A binder to this site has to accommodate two kinds of chemistry at once: hydrophobic side chains interspersed with exposed backbone, and a neighbouring polar helix that carries both positive and negative charges. The target is a DNA mismatch repair protein MutS-like N-terminal domain-containing protein, possibly a single domain of it, and the binder is an antibody Fv.

Target sequence: MKIDEKLDLLNQYQGILLFREGLFLRAYNQSAYILNEILGQQLKLKFYQAAGARNQWIVKCGFPANKINERLPGAALTSFGYRIAGDFDLTDYGQWFGRRCLEENEMNEMAKADSESLLTTSRRRRSSRCI

Starting Fv: VH: QVQLQQSGAELVRPGASVTLSCKASGYSKKISNIHWVKQTPVHGLEWIGTIQLILGTTAYNQKFKGKAILTAGKSSSTAYMELRSLTSEDSAVYYCTGQVYAVVYWGQGTLVTVSA VL: DVVMTQTPLSLPVSLGDQASISCRSSQSLVDEDVDIYLHWYLQKPGQSPNLLIYKDSNRASGVPDRFSGSGSGTDFTLKISRVEAEDLGVYFCSQSLYPPHTFGGGTKLEIK

Co-folded model of the target and the binder:
Amino acid sequence: MKIDEKLDLLNQYQGILLFREGLFLRAYNQSAYILNEILGQQLKLKFYQAAGARNQWIVKCGFPANKINERLPGAALTSFGYRIAGDFDLTDYGQWFGRRCLEENEMNEMAKADSESLLTTSRRRRSSRCI
Amino acid sequence: QVQLQQSGAELVRPGASVTLSCKASGYSKKISNIHWVKQTPVHGLEWIGTIQLILGTTAYNQKFKGKAILTAGKSSSTAYMELRSLTSEDSAVYYCTGQVYAVVYWGQGTLVTVSA
Amino acid sequence: DVVMTQTPLSLPVSLGDQASISCRSSQSLVDEDVDIYLHWYLQKPGQSPNLLIYKDSNRASGVPDRFSGSGSGTDFTLKISRVEAEDLGVYFCSQSLYPPHTFGGGTKLEIK
């Protein structure tokens, strides 16, 4: 399943979607927010621009699929992974996304500046602003 | 102070049921999943099951299905374990445990003694 | 269930000695895309278990650097470079990758 298809499913679902990707279950966008900020799962977040989704900024996190019953007991099996239905409070999601995405960009720019030499021309453009 | 406070020791008769509690306080209130562990000299440490305190959903070691029932309190800071149809095999120390980032908390343990 | 086998069952030492405790799993706990969910606990007499090492090699908060964990596949080792009196007790390894979570039988570290 391609990233744009996953985002389309997410836009139509009320709850958490987990997509099986190899040995991992991956959560995107509002699902990553719910897992970490509401359900306290403390999963590492990665922010990136998705070429397969018109370069929009997205966030992902994940955990090994074998830990589904430990982390999220009662999750329902689907053809693509798992889901948890629910009316989760997303009031702060947009602000959370913007803040965390900017923090990630600032850290990346600092690390790139520290490692960049005068001899390298491999200069990545600063990404477009996070939404 | 113990960050996961468990209920006191229990002396109970065979066939009865008992409910143990585990209350998070301070920083440990950020724990969202509580695990329960049984310790005996014969079998060592055995994982019983897990509860997601916010969802109230549970997963059990198959060995303990029907023996243990995990529930969450209204505030999502207290976990409960009911042990049903007690026998001498249920005499043990029972622990609750949970994690906030890299910090793991264990309760002090609850001794359950099943005696005629 | 994943069986966790610890050796030795008892490890007598003198203070200041190096100690080494082995833990073997009945199936691999290592995958290139997954953390190693192998952990070490110390239980002192009359106390609950306390986390020493999580995910194979990471020391828990407040754990001295004389404790180190390492391993690969099915074979894992806890080392104590210089045993102190506070290190005495029973050490357990555990795995949390495959349900149910399982524990080793323990290794008692004690004075000769």

Every structure and outcome described here reflects a computational prediction of the interface, and none comes from an experiment. Residues are numbered sequentially along each chain, without an antibody numbering scheme. Binder residues are marked heavy or light, and all others belong to the target. Each mutant is compared with the parent, meaning the best design up to that point.

In the starting complex, heavy I54 and heavy L55 of CDR-H2 rest against target L39, with the leucine also reaching F88, while heavy Q52 and heavy T57 lie against P73. Heavy S32 and heavy N33 hydrogen-bond to the target backbone. At the polar helix, light Y37 and light S96 meet K67, and light H101 hydrogen-bonds to E70.

The first mutant combines heavy T50->Y, heavy Q52->F and light Y37->E, and is predicted to destabilize the complex severely. In the parent, heavy T50 grazes target E70 and P73, heavy Q52 hydrogen-bonds to the L39 backbone, and light Y37 leans on K67. The mutant has no reliable binding geometry. Phenylalanine cannot supply the glutamine's hydrogen bond, and the new rings may crowd the interface, but no single substitution can be blamed.

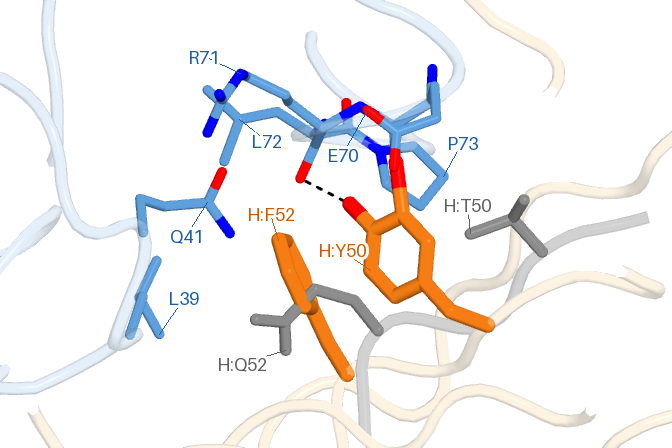
Heavy Q52->F and heavy T50->Y near target L39, E70 and P73, with old side chains in gray, new ones in orange and target residues in blue. Here and below, any dashes link polar atoms that lie close in one sampled model; the description keeps to bonds found in a majority of the models.

With light L38->F, the modelled interface deteriorates sharply. This CDR-L1 leucine has no persistent contact with the target, yet the mutant cannot be placed with confidence. The contacts do not explain the result, although a larger ring might disturb packing within the Fv.

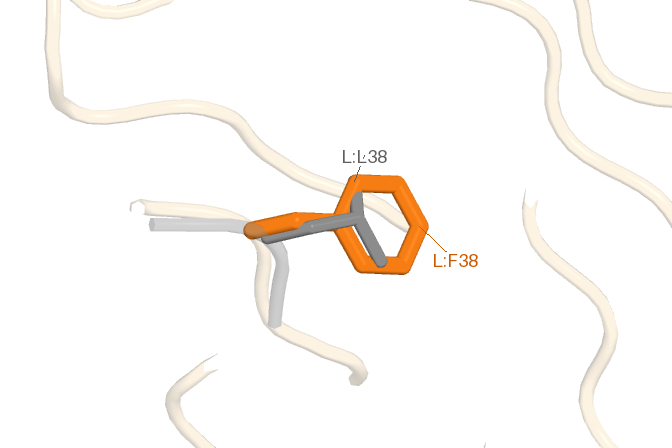
Light L38->F, with the mutant overlaid on the parent's pose and no target residue near enough to show.

Heavy L55->M is predicted to diminish binding greatly. The leucine sits against target L39 and F88, whereas the methionine mutant finds no dependable pose. Since both residues are hydrophobic, this patch may need the branched shape of leucine, which a flexible, linear chain does not reproduce.

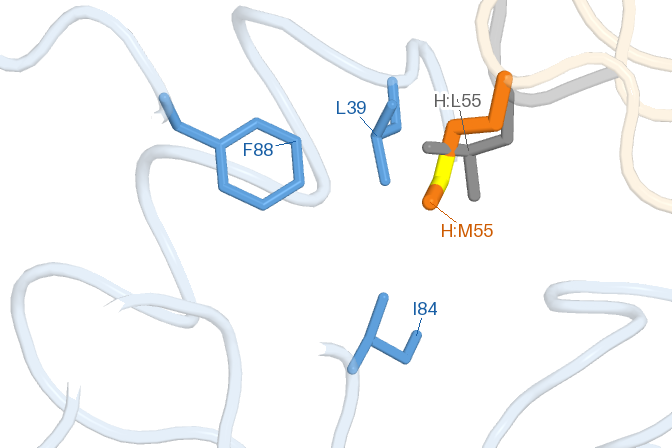
Heavy L55->M beside target L39, I84 and F88.

At the adjacent position, heavy I54->V is predicted to stabilize the complex. Valine keeps the isoleucine's contact with target L39, and elsewhere light L97 comes to rest on N66. Removing a carbon while retaining the branch may let the Fv seat itself more comfortably. This mutant becomes the parent.

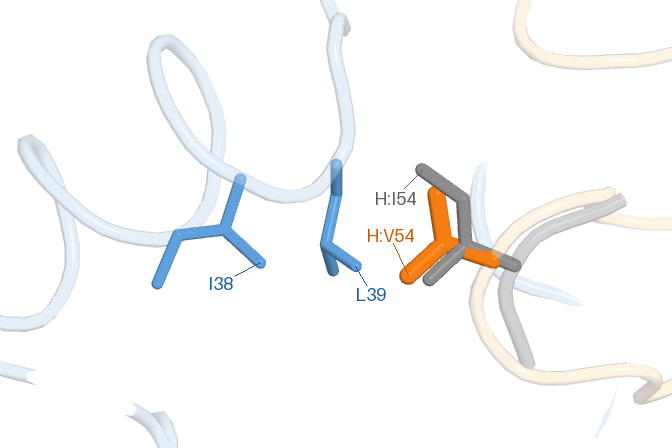
Heavy I54->V beside target I38 and L39.

Light V34->M causes a large deterioration of the modelled interface. In the current parent, this CDR-L1 valine lies against target L23. Methionine makes no lasting contact, and light L97 also loses its hold on N66. The longer chain apparently fails to settle where the compact one does, so valine stays.

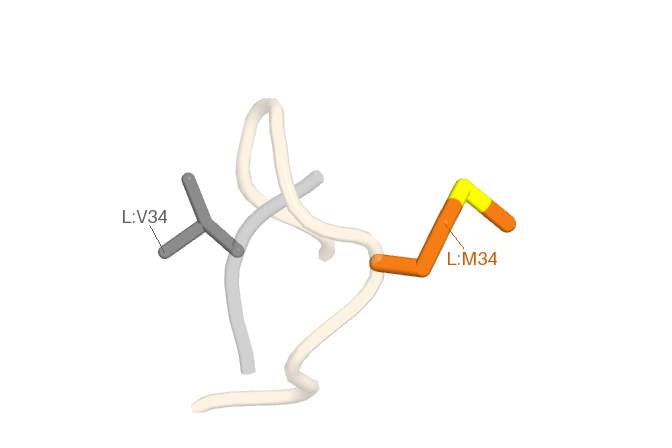
Light V34->M, with the parent overlaid on the mutant's pose and no target residue near enough to show.

Heavy V54->A is predicted to destabilize the complex strongly. Valine touches target L39, but with alanine no credible docking arrangement emerges. Together with the isoleucine result, this suggests a narrow size optimum: a methyl group is probably too short to cover the target leucine, while isoleucine is bulkier than the position needs.

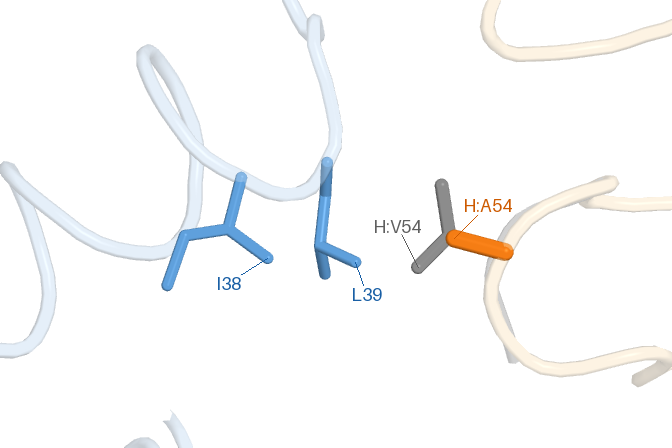
Heavy V54->A with target I38 and L39.

For heavy T57->Y, predicted binding diminishes steeply. Threonine both lies against target P73 and hydrogen-bonds to its backbone, and the tyrosine mutant has no well-defined pose. Tyrosine also carries a hydroxyl, but at the far end of a rigid ring, where it probably cannot serve the same short-range interaction.

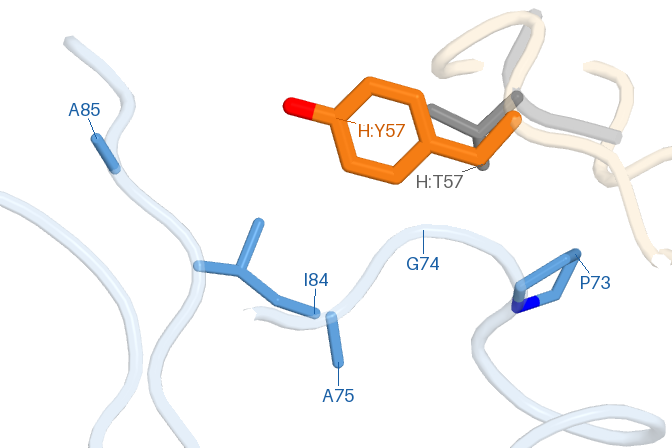
Heavy T57->Y near target P73, G74, A75 and I84.

In CDR-H3, heavy Q99->K improves the modelled interface. Glutamine and lysine alike only brush target Q42, so direct contacts do not account for the gain. A longer-range electrostatic effect or a change in loop conformation is possible. The lysine is carried forward alongside heavy V54.

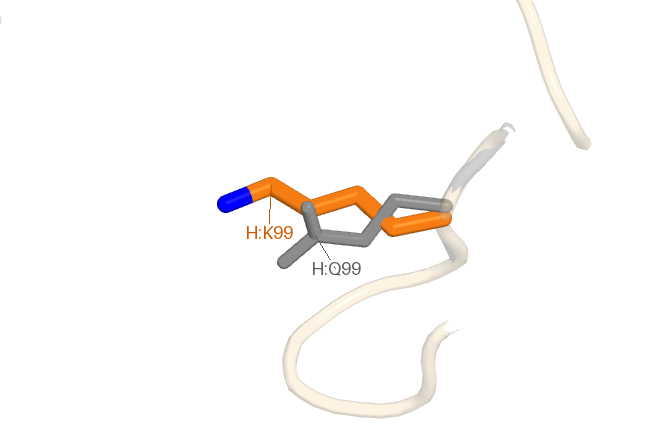
Heavy Q99->K, with no target residue close enough to be drawn.

Light H101->Y leaves predicted binding essentially unchanged. The CDR-L3 histidine presses against target E70 and hydrogen-bonds to it, whereas tyrosine makes only marginal contact. The histidine's interaction may therefore contribute little in this background, or tyrosine may compensate in a way the contacts do not reveal. The parent keeps histidine.

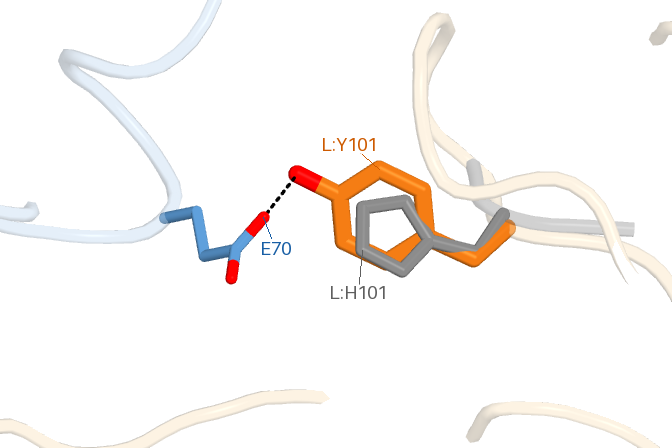
Light H101->Y beside target E70.

Light L97->R, in the same loop, is predicted to boost binding. Leucine rests on target N66, which arginine merely skims, but the contacts of CDR-L1 rearrange. Light Y37 takes over from light D31 in hydrogen-bonding to N66, light V34 gains contact with P64, and light E32 leaves L23. The benefit may come from this redistribution more than from any grip of the arginine itself. The substitution joins the parent.

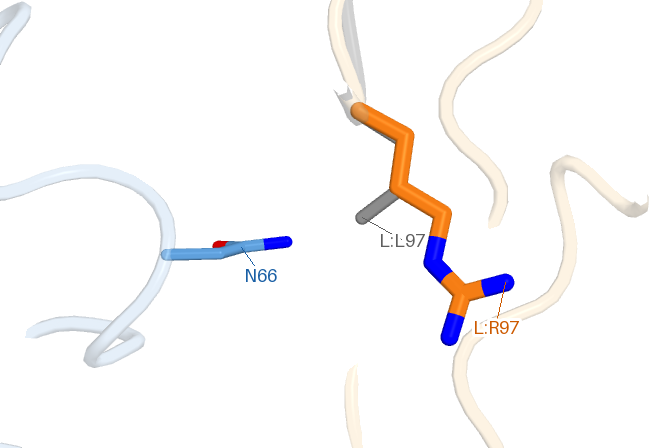
Light L97->R beside target N66.

The modelled interface deteriorates markedly with heavy T57->D. Aspartate touches target P73 and G74 but lacks the threonine's hydrogen bond to the P73 backbone. Other parts of CDR-H2 loosen too, as heavy Q52 stops packing against L39, heavy V54 against I38, and heavy L55 against I84. A charged carboxylate cannot donate a hydrogen bond to a backbone carbonyl. Read with the tyrosine mutant, this points to a need for a small, neutral donor.

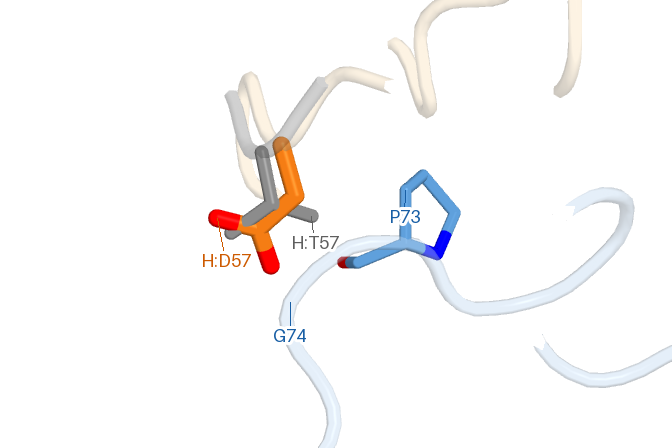
Heavy T57->D with target P73 and G74.

Light S96->W is predicted to destabilize the complex substantially. Serine hydrogen-bonds to target K67 through both its backbone and its side chain, and tryptophan gives up these bonds to lie against E70. Light H101 loses its hydrogen bond to E70 and heavy T57 its packing against P73, although light D31 regains its bond to N66. The bulky indole seems to displace the polar contacts along the helix.

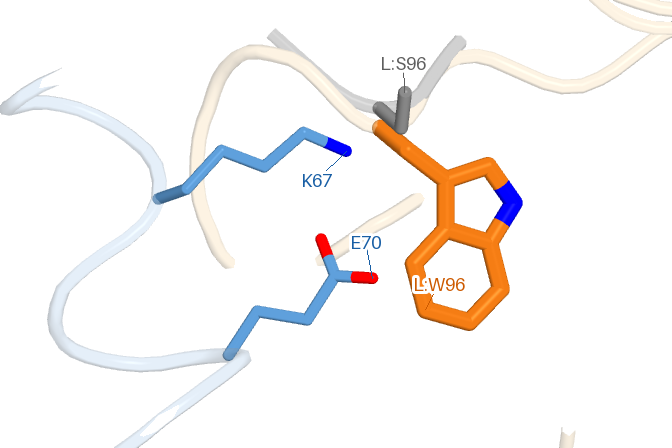
Light S96->W near target K67 and E70.

Heavy L55->I diminishes predicted binding. In this parent, leucine spans target L39, I84 and F88. Isoleucine keeps L39 and F88 but misses I84, and a new contact between heavy T50 and P73 does not make up the difference. As with methionine, hydrophobicity alone appears insufficient, and the position of the branch probably matters.

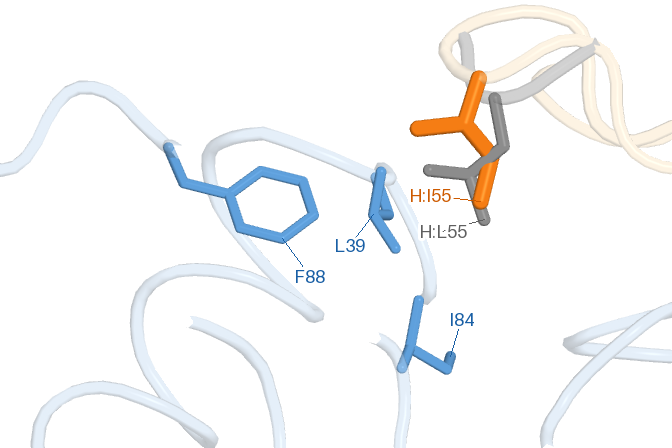
Heavy L55->I with target L39, I84 and F88.

Light V34->G, light S96->D and light H101->R, made together, are predicted to stabilize the complex. Aspartate replaces the serine's hydrogen bonds to target K67 with packing and a salt bridge, and arginine forms a salt bridge with E70 in place of the histidine's hydrogen bond. Glycine gives up the valine's contacts with L23, F24 and P64. Elsewhere, heavy T50 settles against E70, heavy A59 against N69 and light D31 against L23, while light Y37 loses its hydrogen bond to N66. Matching both charges on the helix is a plausible source of the gain, but none of these substitutions is tested alone. All three pass into the parent.

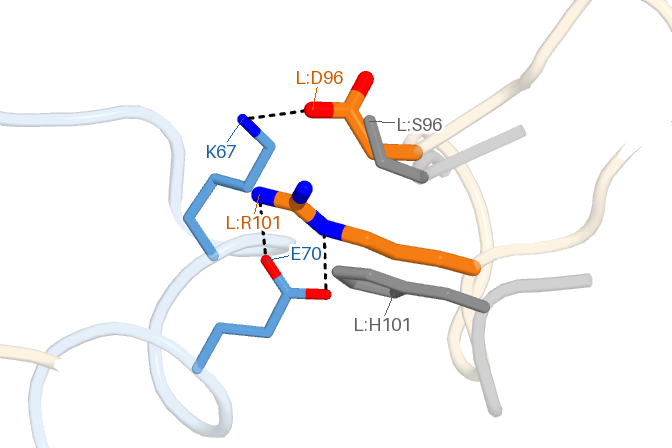
Light S96->D and light H101->R with target K67 and E70.

Heavy L55->Y, light Y37->F and light D96->S, made together, are predicted to diminish binding drastically. In the parent, heavy L55 contacts target L39 and F88, light Y37 lies along N66 and K67, and light D96 pairs with K67. The mutant yields no trustworthy pose. It removes a salt-bridging charge and a hydroxyl and puts a large ring at a position already sensitive to shape, so the causes cannot be separated.

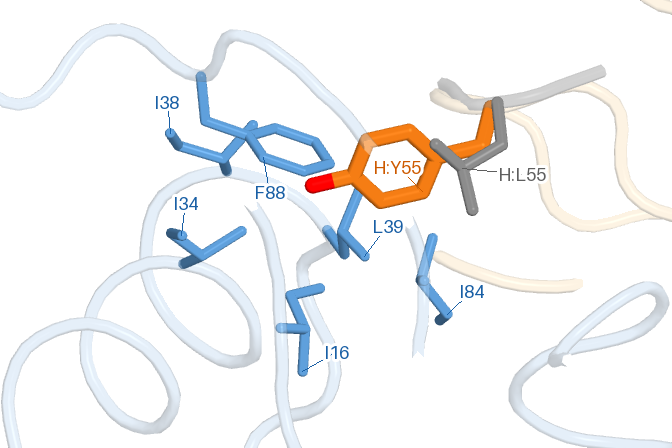
Heavy L55->Y, with the mutant overlaid on the parent's pose, near target I38, L39, I84 and F88.

The best design overall therefore carries heavy I54->V and Q99->K with light V34->G, S96->D, L97->R and H101->R. Its modelled interface is much improved over the starting one and is predicted with confidence.

Final Fv: VH: QVQLQQSGAELVRPGASVTLSCKASGYSKKISNIHWVKQTPVHGLEWIGTIQLVLGTTAYNQKFKGKAILTAGKSSSTAYMELRSLTSEDSAVYYCTGKVYAVVYWGQGTLVTVSA VL: DVVMTQTPLSLPVSLGDQASISCRSSQSLVDEDGDIYLHWYLQKPGQSPNLLIYKDSNRASGVPDRFSGSGSGTDFTLKISRVEAEDLGVYFCSQDRYPPRTFGGGTKLEIK

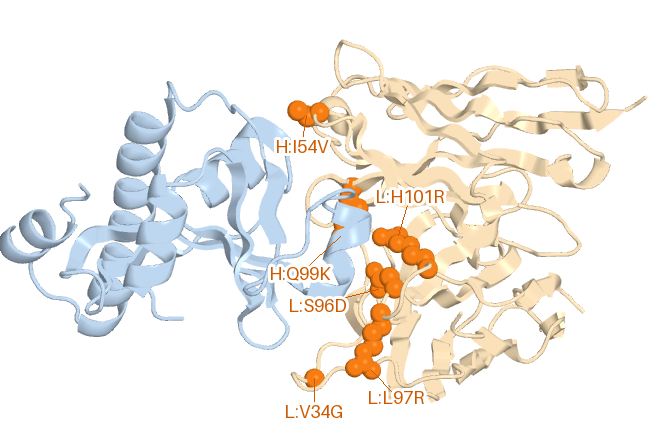
The whole final complex, with the target in pale blue, the binder in pale orange and side chains that differ from the start as orange spheres.

For this target, the predictions favor a closely fitted CDR-H2 over the hydrophobic patch: valine at heavy 54 against I38 and L39, leucine at heavy 55 against L39 and F88, and threonine at heavy 57 as a small hydrogen-bonding partner for the P73 backbone. Heavy S32, heavy N33 and heavy Q52 supply further polar contacts to the target backbone, though their individual contributions are untested. At the helix, the favored design offers complementary charges, with aspartate at light 96 facing K67 and arginine at light 101 facing E70, in combination with glycine at light 34. Lysine at heavy 99 and arginine at light 97 are also favored, probably for indirect reasons.

The predictions disfavor alanine at heavy 54, even conservative replacements of heavy L55, an aromatic or acidic residue at heavy 57, and added bulk in the form of methionine at light 34, phenylalanine at light 38 or tryptophan at light 96. No mutant that introduces an aromatic ring improves the modelled interface, which suggests that exact fit and well-placed polar groups count for more here than extra hydrophobic surface.